Mutating a minibinder against a Sphingomonas HutD/Ves family protein

The target was a HutD/Ves family protein from an unclassified Sphingomonas.

Target sequence: MRAGEGARSSGNSRLSSHRILRAATRHQTPWRNGGGMTTEVATFPPGAGMDDFVWRVSIAEVREAGPFSDFPGIDRTLSVLEGTLSLAVADMPEQRLDAAAAPFAFPADVLAWGAPIDGAVRDLNVMVRRGHCTAAVERLPVGTAPVGGGTATWLMIVATGDATVAHDTGIETLARFDAILFEGPIPEAITVGSDLPSFAIRLQGLSALIDIDNRSQ

Starting minibinder: MSDFSFDPKQVIKYLYKQFGGEDKILRRLKKSLEENGELSEEELEELKEFFFKKVEELNKNGDADHE

Backbone model:
Amino acid sequence: MRAGEGARSSGNSRLSSHRILRAATRHQTPWRNGGGMTTEVATFPPGAGMDDFVWRVSIAEVREAGPFSDFPGIDRTLSVLEGTLSLAVADMPEQRLDAAAAPFAFPADVLAWGAPIDGAVRDLNVMVRRGHCTAAVERLPVGTAPVGGGTATWLMIVATGDATVAHDTGIETLARFDAILFEGPIPEAITVGSDLPSFAIRLQGLSALIDIDNRSQ
Amino acid sequence: MSDFSFDPKQVIKYLYKQFGGEDKILRRLKKSLEENGELSEEELEELKEFFFKKVEELNKNGDADHE
Repeated sequence: MRAGEGARSSGNSRLSSHRILRAATRHQTPWRNGGGMTTEVATFPPGAGMDDFVWRVSIAEVREAGPFSDFPGIDRTLSVLEGTLSLAVADMPEQRLDAAAAPFAFPADVLAWGAPIDGAVRDLNVMVRRGHCTAAVERLPVGTAPVGGGTATWLMIVATGDATVAHDTGIETLARFDAILFEGPIPEAITVGSDLPSFAIRLQGLSALIDIDNRSQ
Repeated sequence: MSDFSFDPKQVIKYLYKQFGGEDKILRRLKKSLEENGELSEEELEELKEFFFKKVEELNKNGDADHE
């Protein structure tokens, strides 16, 4: 739902909307130990903190080995955008993730240790509250990739280089690490074009409790 | 914690950065690693226990780093 509009349509009045999330306007938060930085891309509900988000998307620069933060009741999907990360998660086989690896899902409430192998790592981190939301993260092929449609509650496209996003009401341009977030009915005709892989993040609310049209203002 | 594959040298380096080199357990384990090239099974268990306890302290204080 876009801010400020007042007009309402009929009983099937859920309106799709989108907004551009520019990387250039983000504030990077240095880690206290100096081992990296984090930038929030978006969180839901808007303005949610670390204790009450339903979902959160962030990009981190990881310069030194260290533990992941513990988030009780949260599931994480991690995608390496640059570099190579050695990832150890309790009770799971060790992973070596680079930019060609598939997004990797693991619980955010078990011990995990990440270690850059060949210089700094940049990663895309998608967190969802277990039982309230699920995420499906896909690295898109270079060139032209159709991503429209489906039944997800949100679709976010994160660019890793210059990208275009063509949709039913226009064409948007994204620079590196810009994102576009679609909310509500996802337009059927969305096409992403880029010479570098972008990421599609489909977020599904898991009940009427997360119905966008019934959300309190 | 059950089995958890990590490099003891990286973990000791991290713990020194976070908690300083004054801790006697860390100093002993670092010395053993330097002298022997590896830690014994008992020493690895000590390091894991110390690490989990200290990471829990960081999380409780809101000081954990990698989201």

All structures and binding outcomes below came from computed models of the complex, and none was measured.

Design 1. The mutation F4Y added a hydroxyl to a binder loop residue that lay against target A88, L111, A112 and W113. The computed result was weaker binding, so the starting sequence remained the baseline. The variant could not be placed reliably on the target, which left the cause unclear.

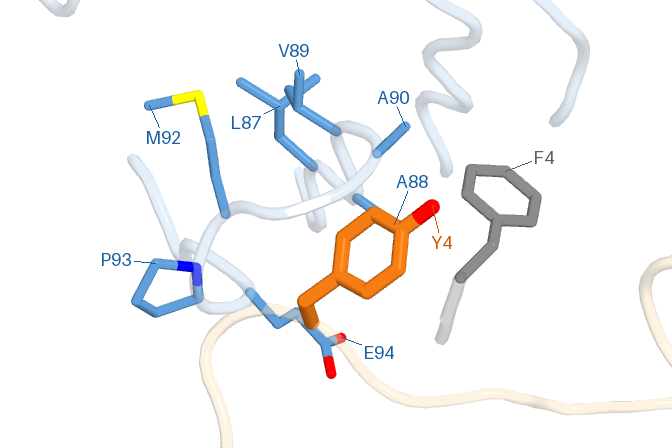
F4Y overlaid on the earlier pose near target A88, V89 and A90, with the old side chain gray, the new one orange and target residues blue. Here and below, any dashes link polar atoms that lie close in one sampled model; the text goes by what most predictions agree on, which may be fewer bonds.

Design 2. S2W/F4E/Y14T changed two loop residues and one in helix 1. Binder S2 had hydrogen-bonded to target D91, F4 had covered the patch around target L111, and Y14 had touched target G66, P67 and W113. Against the baseline, the variant lost on predicted affinity and was dropped. No dependable pose emerged. Removing two aromatic rings from largely nonpolar surfaces may have hurt, but the mutations were not separated.

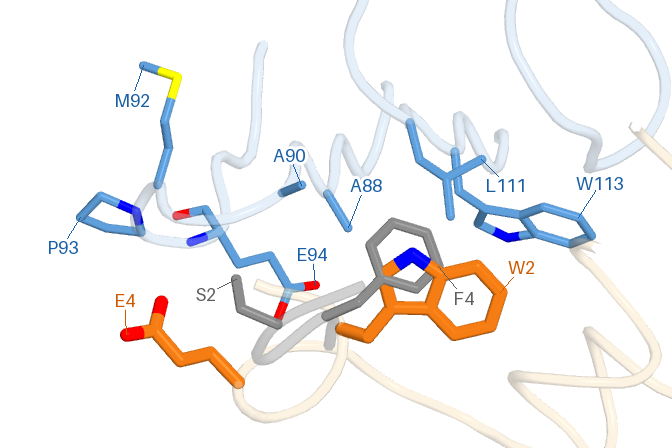
F4E and S2W overlaid on the earlier pose, near target A88, A90, L111 and W113.

Design 3. In Y14W/N59Q/H66I, the Y14 mutation was joined by one at helix 3 residue N59, which touched target D70, and one in the binder's tail loop. There H66 sat in a pocket formed by target W31, V62 and F68 and hydrogen-bonded to D123. Applied to the baseline, the set was predicted to be roughly binding-neutral and was not kept. W14 and Q59 retained the old partners. I66 gave up the D123 bond but also reached target G66, P67 and G114, possibly an even trade.

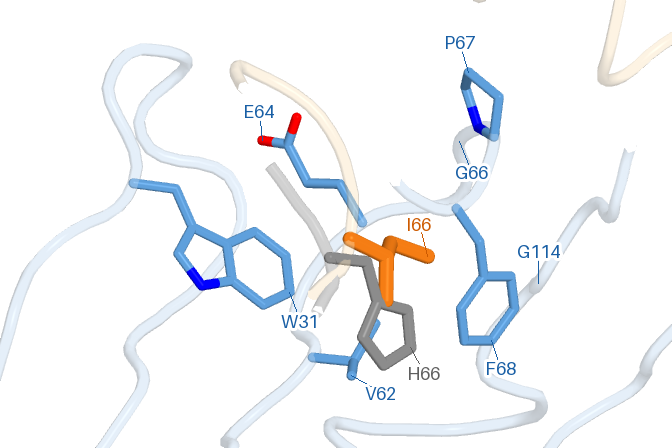
H66I among target W31, V62, G66, P67, F68 and G114.

Design 4. F51L/D63V/H66I combined the same pocket mutation with two others. F51, in helix 3, had rested on target L111 and W113, and tail residue D63 had formed a salt bridge with target R32. Given these mutations, the binder was expected to bind better, and it became the baseline. L51 added target P67 to its partners, V63 touched R32 without the charge pairing, and I66 sat as in design 3. Binder Q10 gained a hydrogen bond to target W113. Leucine may have fitted its nonpolar patch better, though no mutation could be credited alone.

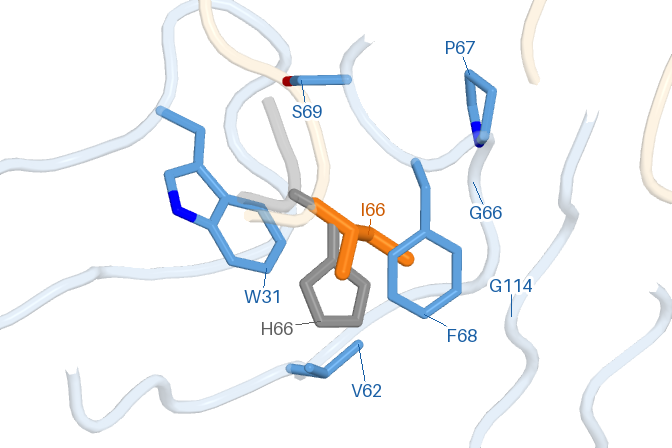
H66I with target W31, V62, P67, F68 and S69.

Design 5. L51T/A64E altered the leucine lying on target P67, L111 and W113, and a tail alanine that only grazed target W31, R32, N33 and S69. By prediction, the variant probably bound far less strongly, and it was discarded. Its placement was uncertain. A small polar threonine could have covered the nonpolar patch poorly, or the added charge could have disturbed the tail.

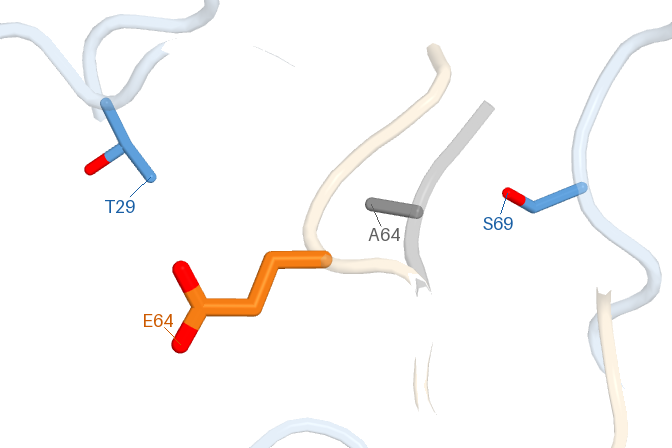
A64E beside target T29 and S69.

Design 6. Y14L/A64W removed the helix 1 ring that met target P67 and W113, and enlarged the lightly engaged A64. The pair greatly weakened modelled affinity, so the baseline stood. There was no trustworthy pose to inspect, and lost ring packing and crowding in the tail were both plausible causes.

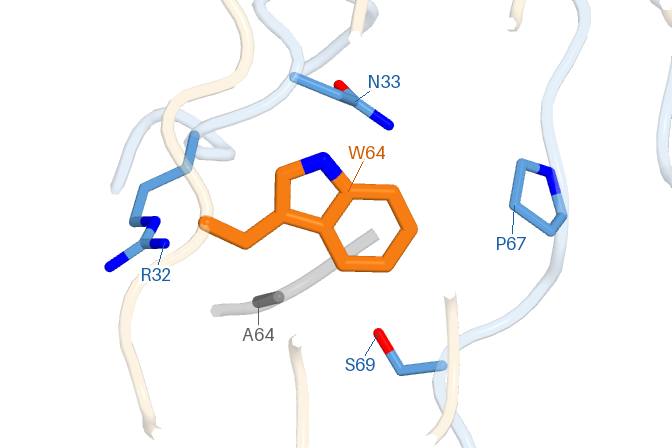
A64W overlaid on the earlier pose, near target R32, N33, P67 and S69.

Design 7. Y14W alone put a larger ring where tyrosine contacted target P67 and W113. Computed binding was essentially unaltered, and tyrosine stayed. W14 met the same residues, while binder Q18 lost touch with target N33. Either aromatic face apparently served this surface, with no benefit from extra size.

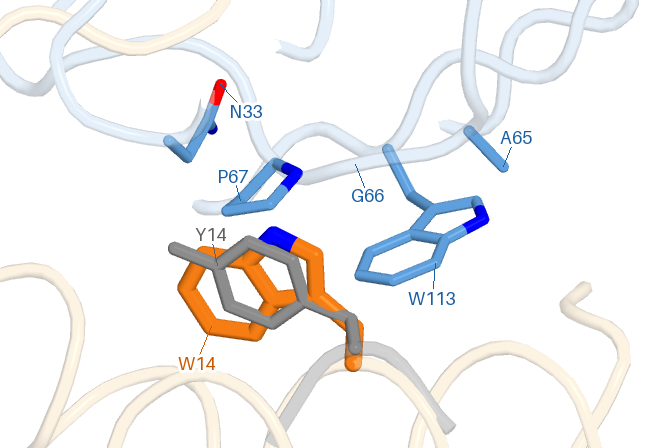
Y14W near target N33, G66, P67 and W113.

Design 8. K48A/E67W shortened a helix 3 lysine that brushed target L111 and replaced the binder's last residue. E67 had formed a salt bridge with target R56, hydrogen-bonded to S58 and lain against T38, M50, F71 and M127. The variant beat the baseline on predicted affinity and replaced it. The tail had rearranged: W67 took over the pocket of target W31, V62 and F68, reached L85 and G114, and hydrogen-bonded to D123, while binder I66 moved to target T38 and M50. An indole offers both a broad nonpolar face and an NH donor, which probably suited this pocket. A48 remained marginal, although its contribution was not isolated.

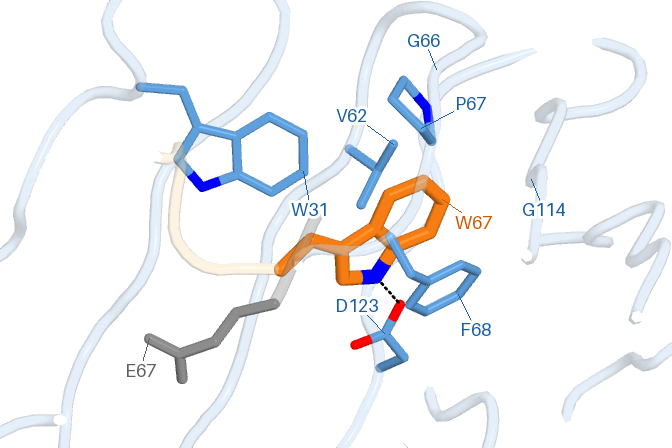
E67W among target W31, V62, F68, G114 and D123.

Design 9. I66H/W67E restored the original last two residues, taking isoleucine from target T38 and M50 and tryptophan from the pocket. In the model this neither clearly favored nor disfavored binding, and the baseline was retained. H66 entered the pocket and bonded to target D123, while E67 regained target R56. The tie suggested that a hydrogen-bonding ring could serve the pocket from either position.

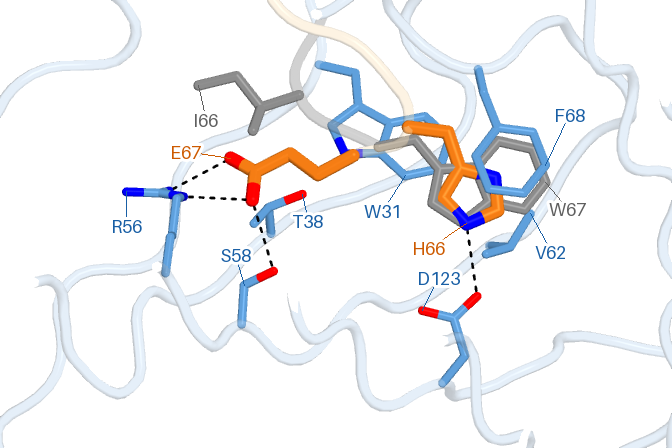
W67E and I66H with target W31, R56, S58, F68 and D123.

Design 10. F4Y was made again, now where the phenylalanine lay against target A88, V89, A90, L111 and A112. With this mutation the binder was expected to bind better, and it was carried forward. Y4 only skimmed target A90 and L111, but binder D3 gained a backbone hydrogen bond to target D91. These contacts did not fully explain the gain. The contrast with design 1 showed that a mutation's predicted effect could depend on the rest of the sequence.

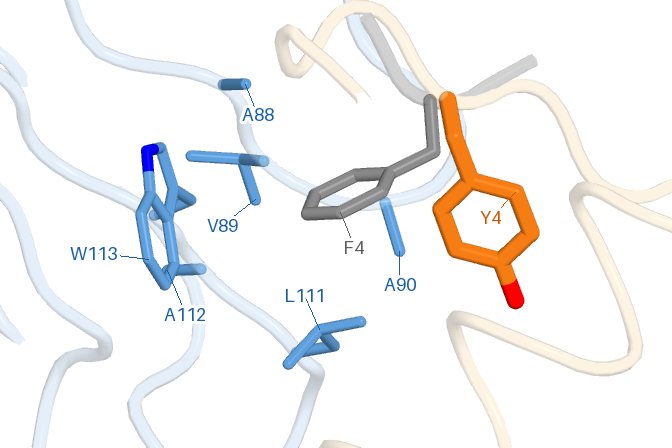
F4Y near target A88, V89, A90 and L111.

Design 11. W67E alone removed the indole that filled the pocket and bonded to target D123. The variant was predicted to bind less strongly and was set aside. E67 recovered the salt bridge with target R56, and binder I66 moved back onto target W31 and V62. Unlike the histidine of design 9, isoleucine had no side-chain donor for D123, a likely reason for the different result.

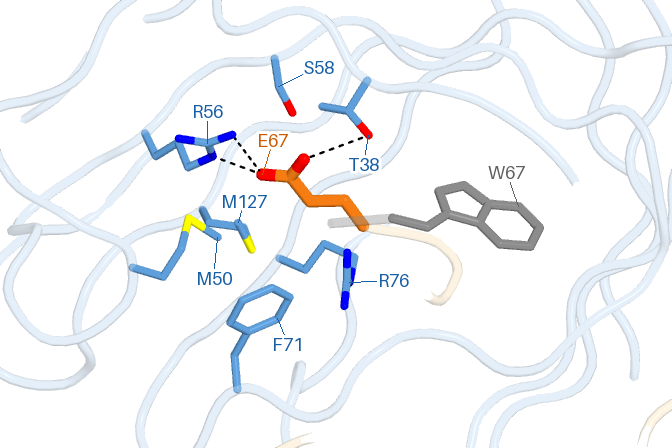
W67E with target T38, M50, R56, F71 and M127.

Design 12. D3N/Y4M changed the loop residue whose backbone bonded to target D91, and the tyrosine that sat loosely by target A90 and L111. The pair improved predicted affinity and gave the next baseline. N3 kept the backbone bonding, and M4 settled against target A88, V89, A90 and L111. Flexible methionine may have fitted this patch better, and asparagine may have relieved repulsion from D91. Their shares were unknown.

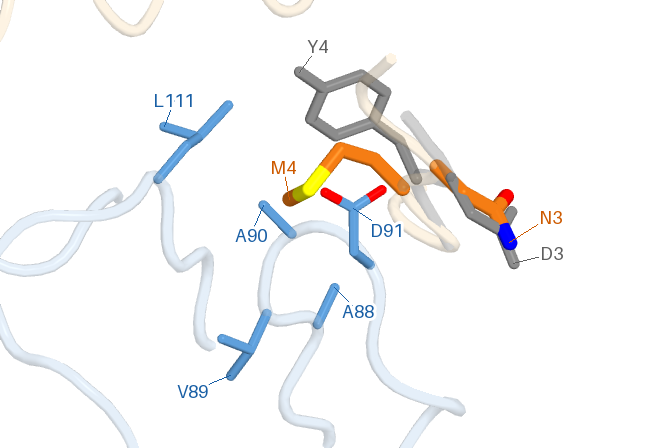
Y4M and D3N beside target A88, V89, A90, D91 and L111.

Design 13. W67E was repeated on this baseline, where tryptophan still contacted target W31, V62, F68, L85, G114 and D123. Computed binding was weaker, so W67 stayed. The glutamate paired with target R56 and hydrogen-bonded to T38, and the binder gained hydrogen bonds to target R32 and N33 elsewhere. These polar contacts apparently did not make up for the indole.

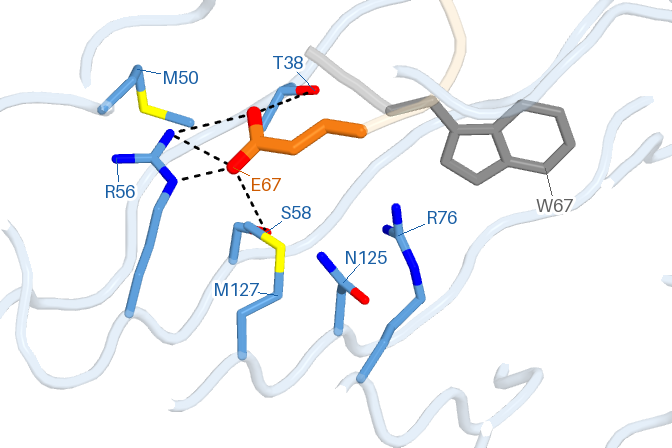
W67E near target T38, R56, R76 and M127.

Design 14. E49I made a helix 3 residue nonpolar at a position with no lasting target contact. The variant roughly tied with the baseline on predicted affinity and was not adopted. I49 also found no steady partner, so the added hydrophobic surface presumably had nothing to bury against.

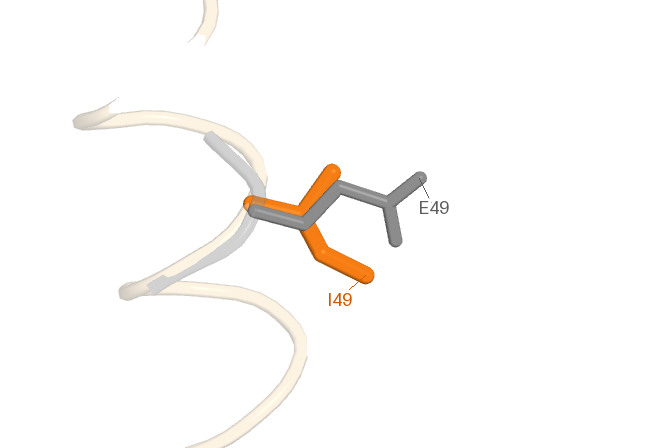
E49I on the binder, with no target residue near enough to be drawn.

Design 15. V55R/A64P/W67E replaced a helix 3 valine that touched target P67, S69 and D70, an alanine now without a stable contact, and the pocket tryptophan. Applied to the baseline, the set strongly disfavored modelled binding and was rejected. R55 formed a salt bridge with target D70, P64 met target S69, and E67 returned to target R56. Binder F52 lost contact with target V110, and binder Q18 with target N33. The salt bridges seemingly failed to offset the altered packing.

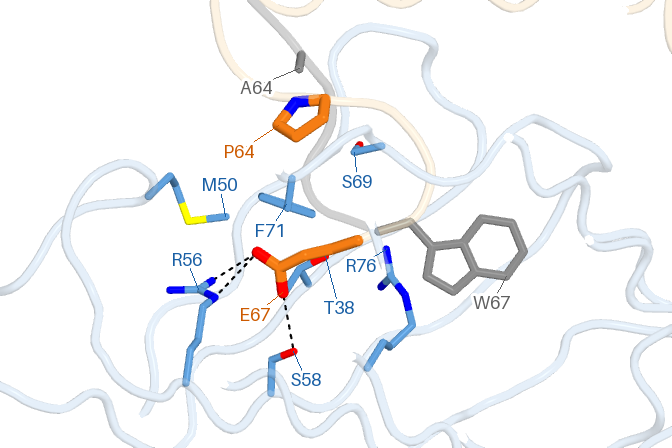
W67E and A64P with target T38, R56, S58, S69 and R76.

Design 16. A64P/W67E again changed the unengaged alanine and the pocket tryptophan, but left V55 in place. Given this pair, the binder was expected to bind worse, and the baseline held. P64 only brushed target W31, R32 and S69, and E67 paired with target R56. The loss resembled that from W67E alone, which implicated V55R in the larger drop of design 15, perhaps because arginine was too bulky there.

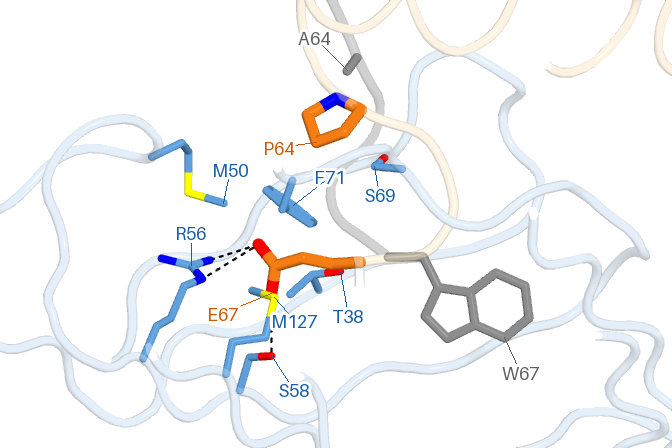
W67E and A64P near target M50, R56, S69, F71 and M127.

Design 17. M4S put a small polar side chain where methionine lay on target A88, V89, A90 and L111. The variant probably bound far less strongly, according to the model, and M4 was kept. S4 made no persistent contact, and binder N3 lost its backbone pairing with target D91, although binder F6 moved onto target A88 and L111. Position 4 seemed to need enough bulk to hold the loop in place, which even the loosely packed tyrosine may have supplied.

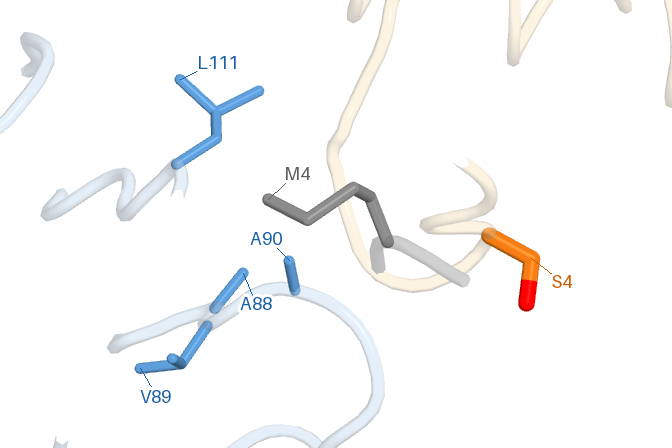
M4S beside target A88, V89, A90 and L111.

Design 18. V63I slightly enlarged the tail residue that leaned on target R32. It left predicted affinity about as it was, and valine was retained. I63 touched the same arginine and found no new partner, so the extra carbon appeared to add little.

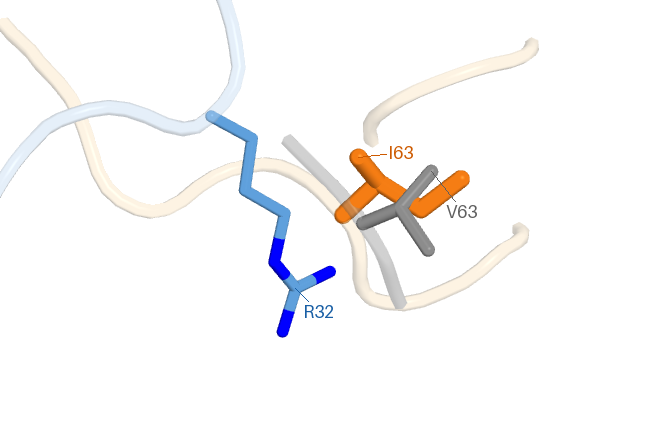
V63I next to target R32.

The best design overall was design 12, which carried D3N/F4M/K48A/F51L/D63V/H66I/E67W relative to the start. It was predicted to bind far better than the starting minibinder, with a confidently modelled interface.

Final sequence: MSNMSFDPKQVIKYLYKQFGGEDKILRRLKKSLEENGELSEEELEELAEFLFKKVEELNKNGVADIW

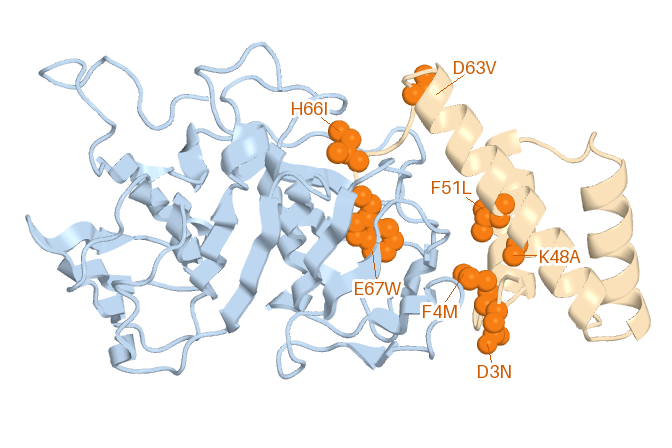
The whole final complex, with the target pale blue, the binder pale orange and side chains that differ from the start as orange spheres.

The predictions favored a hydrogen-bonding ring in the target pocket of W31, V62 and F68, within reach of D123. Binder W67 supplied it, and H66 with E67 did about as well in the one direct comparison. Isoleucine could occupy the pocket, but with I66 present, replacing W67 by glutamate consistently lowered predicted affinity. At the binder's other end, the models favored a sizeable nonpolar residue at position 4 against target A88, V89, A90 and L111. Methionine did best there, together with a neutral N3 whose backbone paired with target D91.

Between these ends, the helices covered target P67, L111 and W113. The favored binder residues were an aromatic tyrosine or tryptophan at 14, leucine at 51 and a compact valine at 55, although much of this evidence came from combined mutations. The predictions argued against serine at 4 and probably arginine at 55, and against combinations that removed the ring at 14, made 51 polar, or put glutamate or tryptophan at 64. Extra hydrophobic bulk at 49, or beyond valine at 63, brought no predicted gain.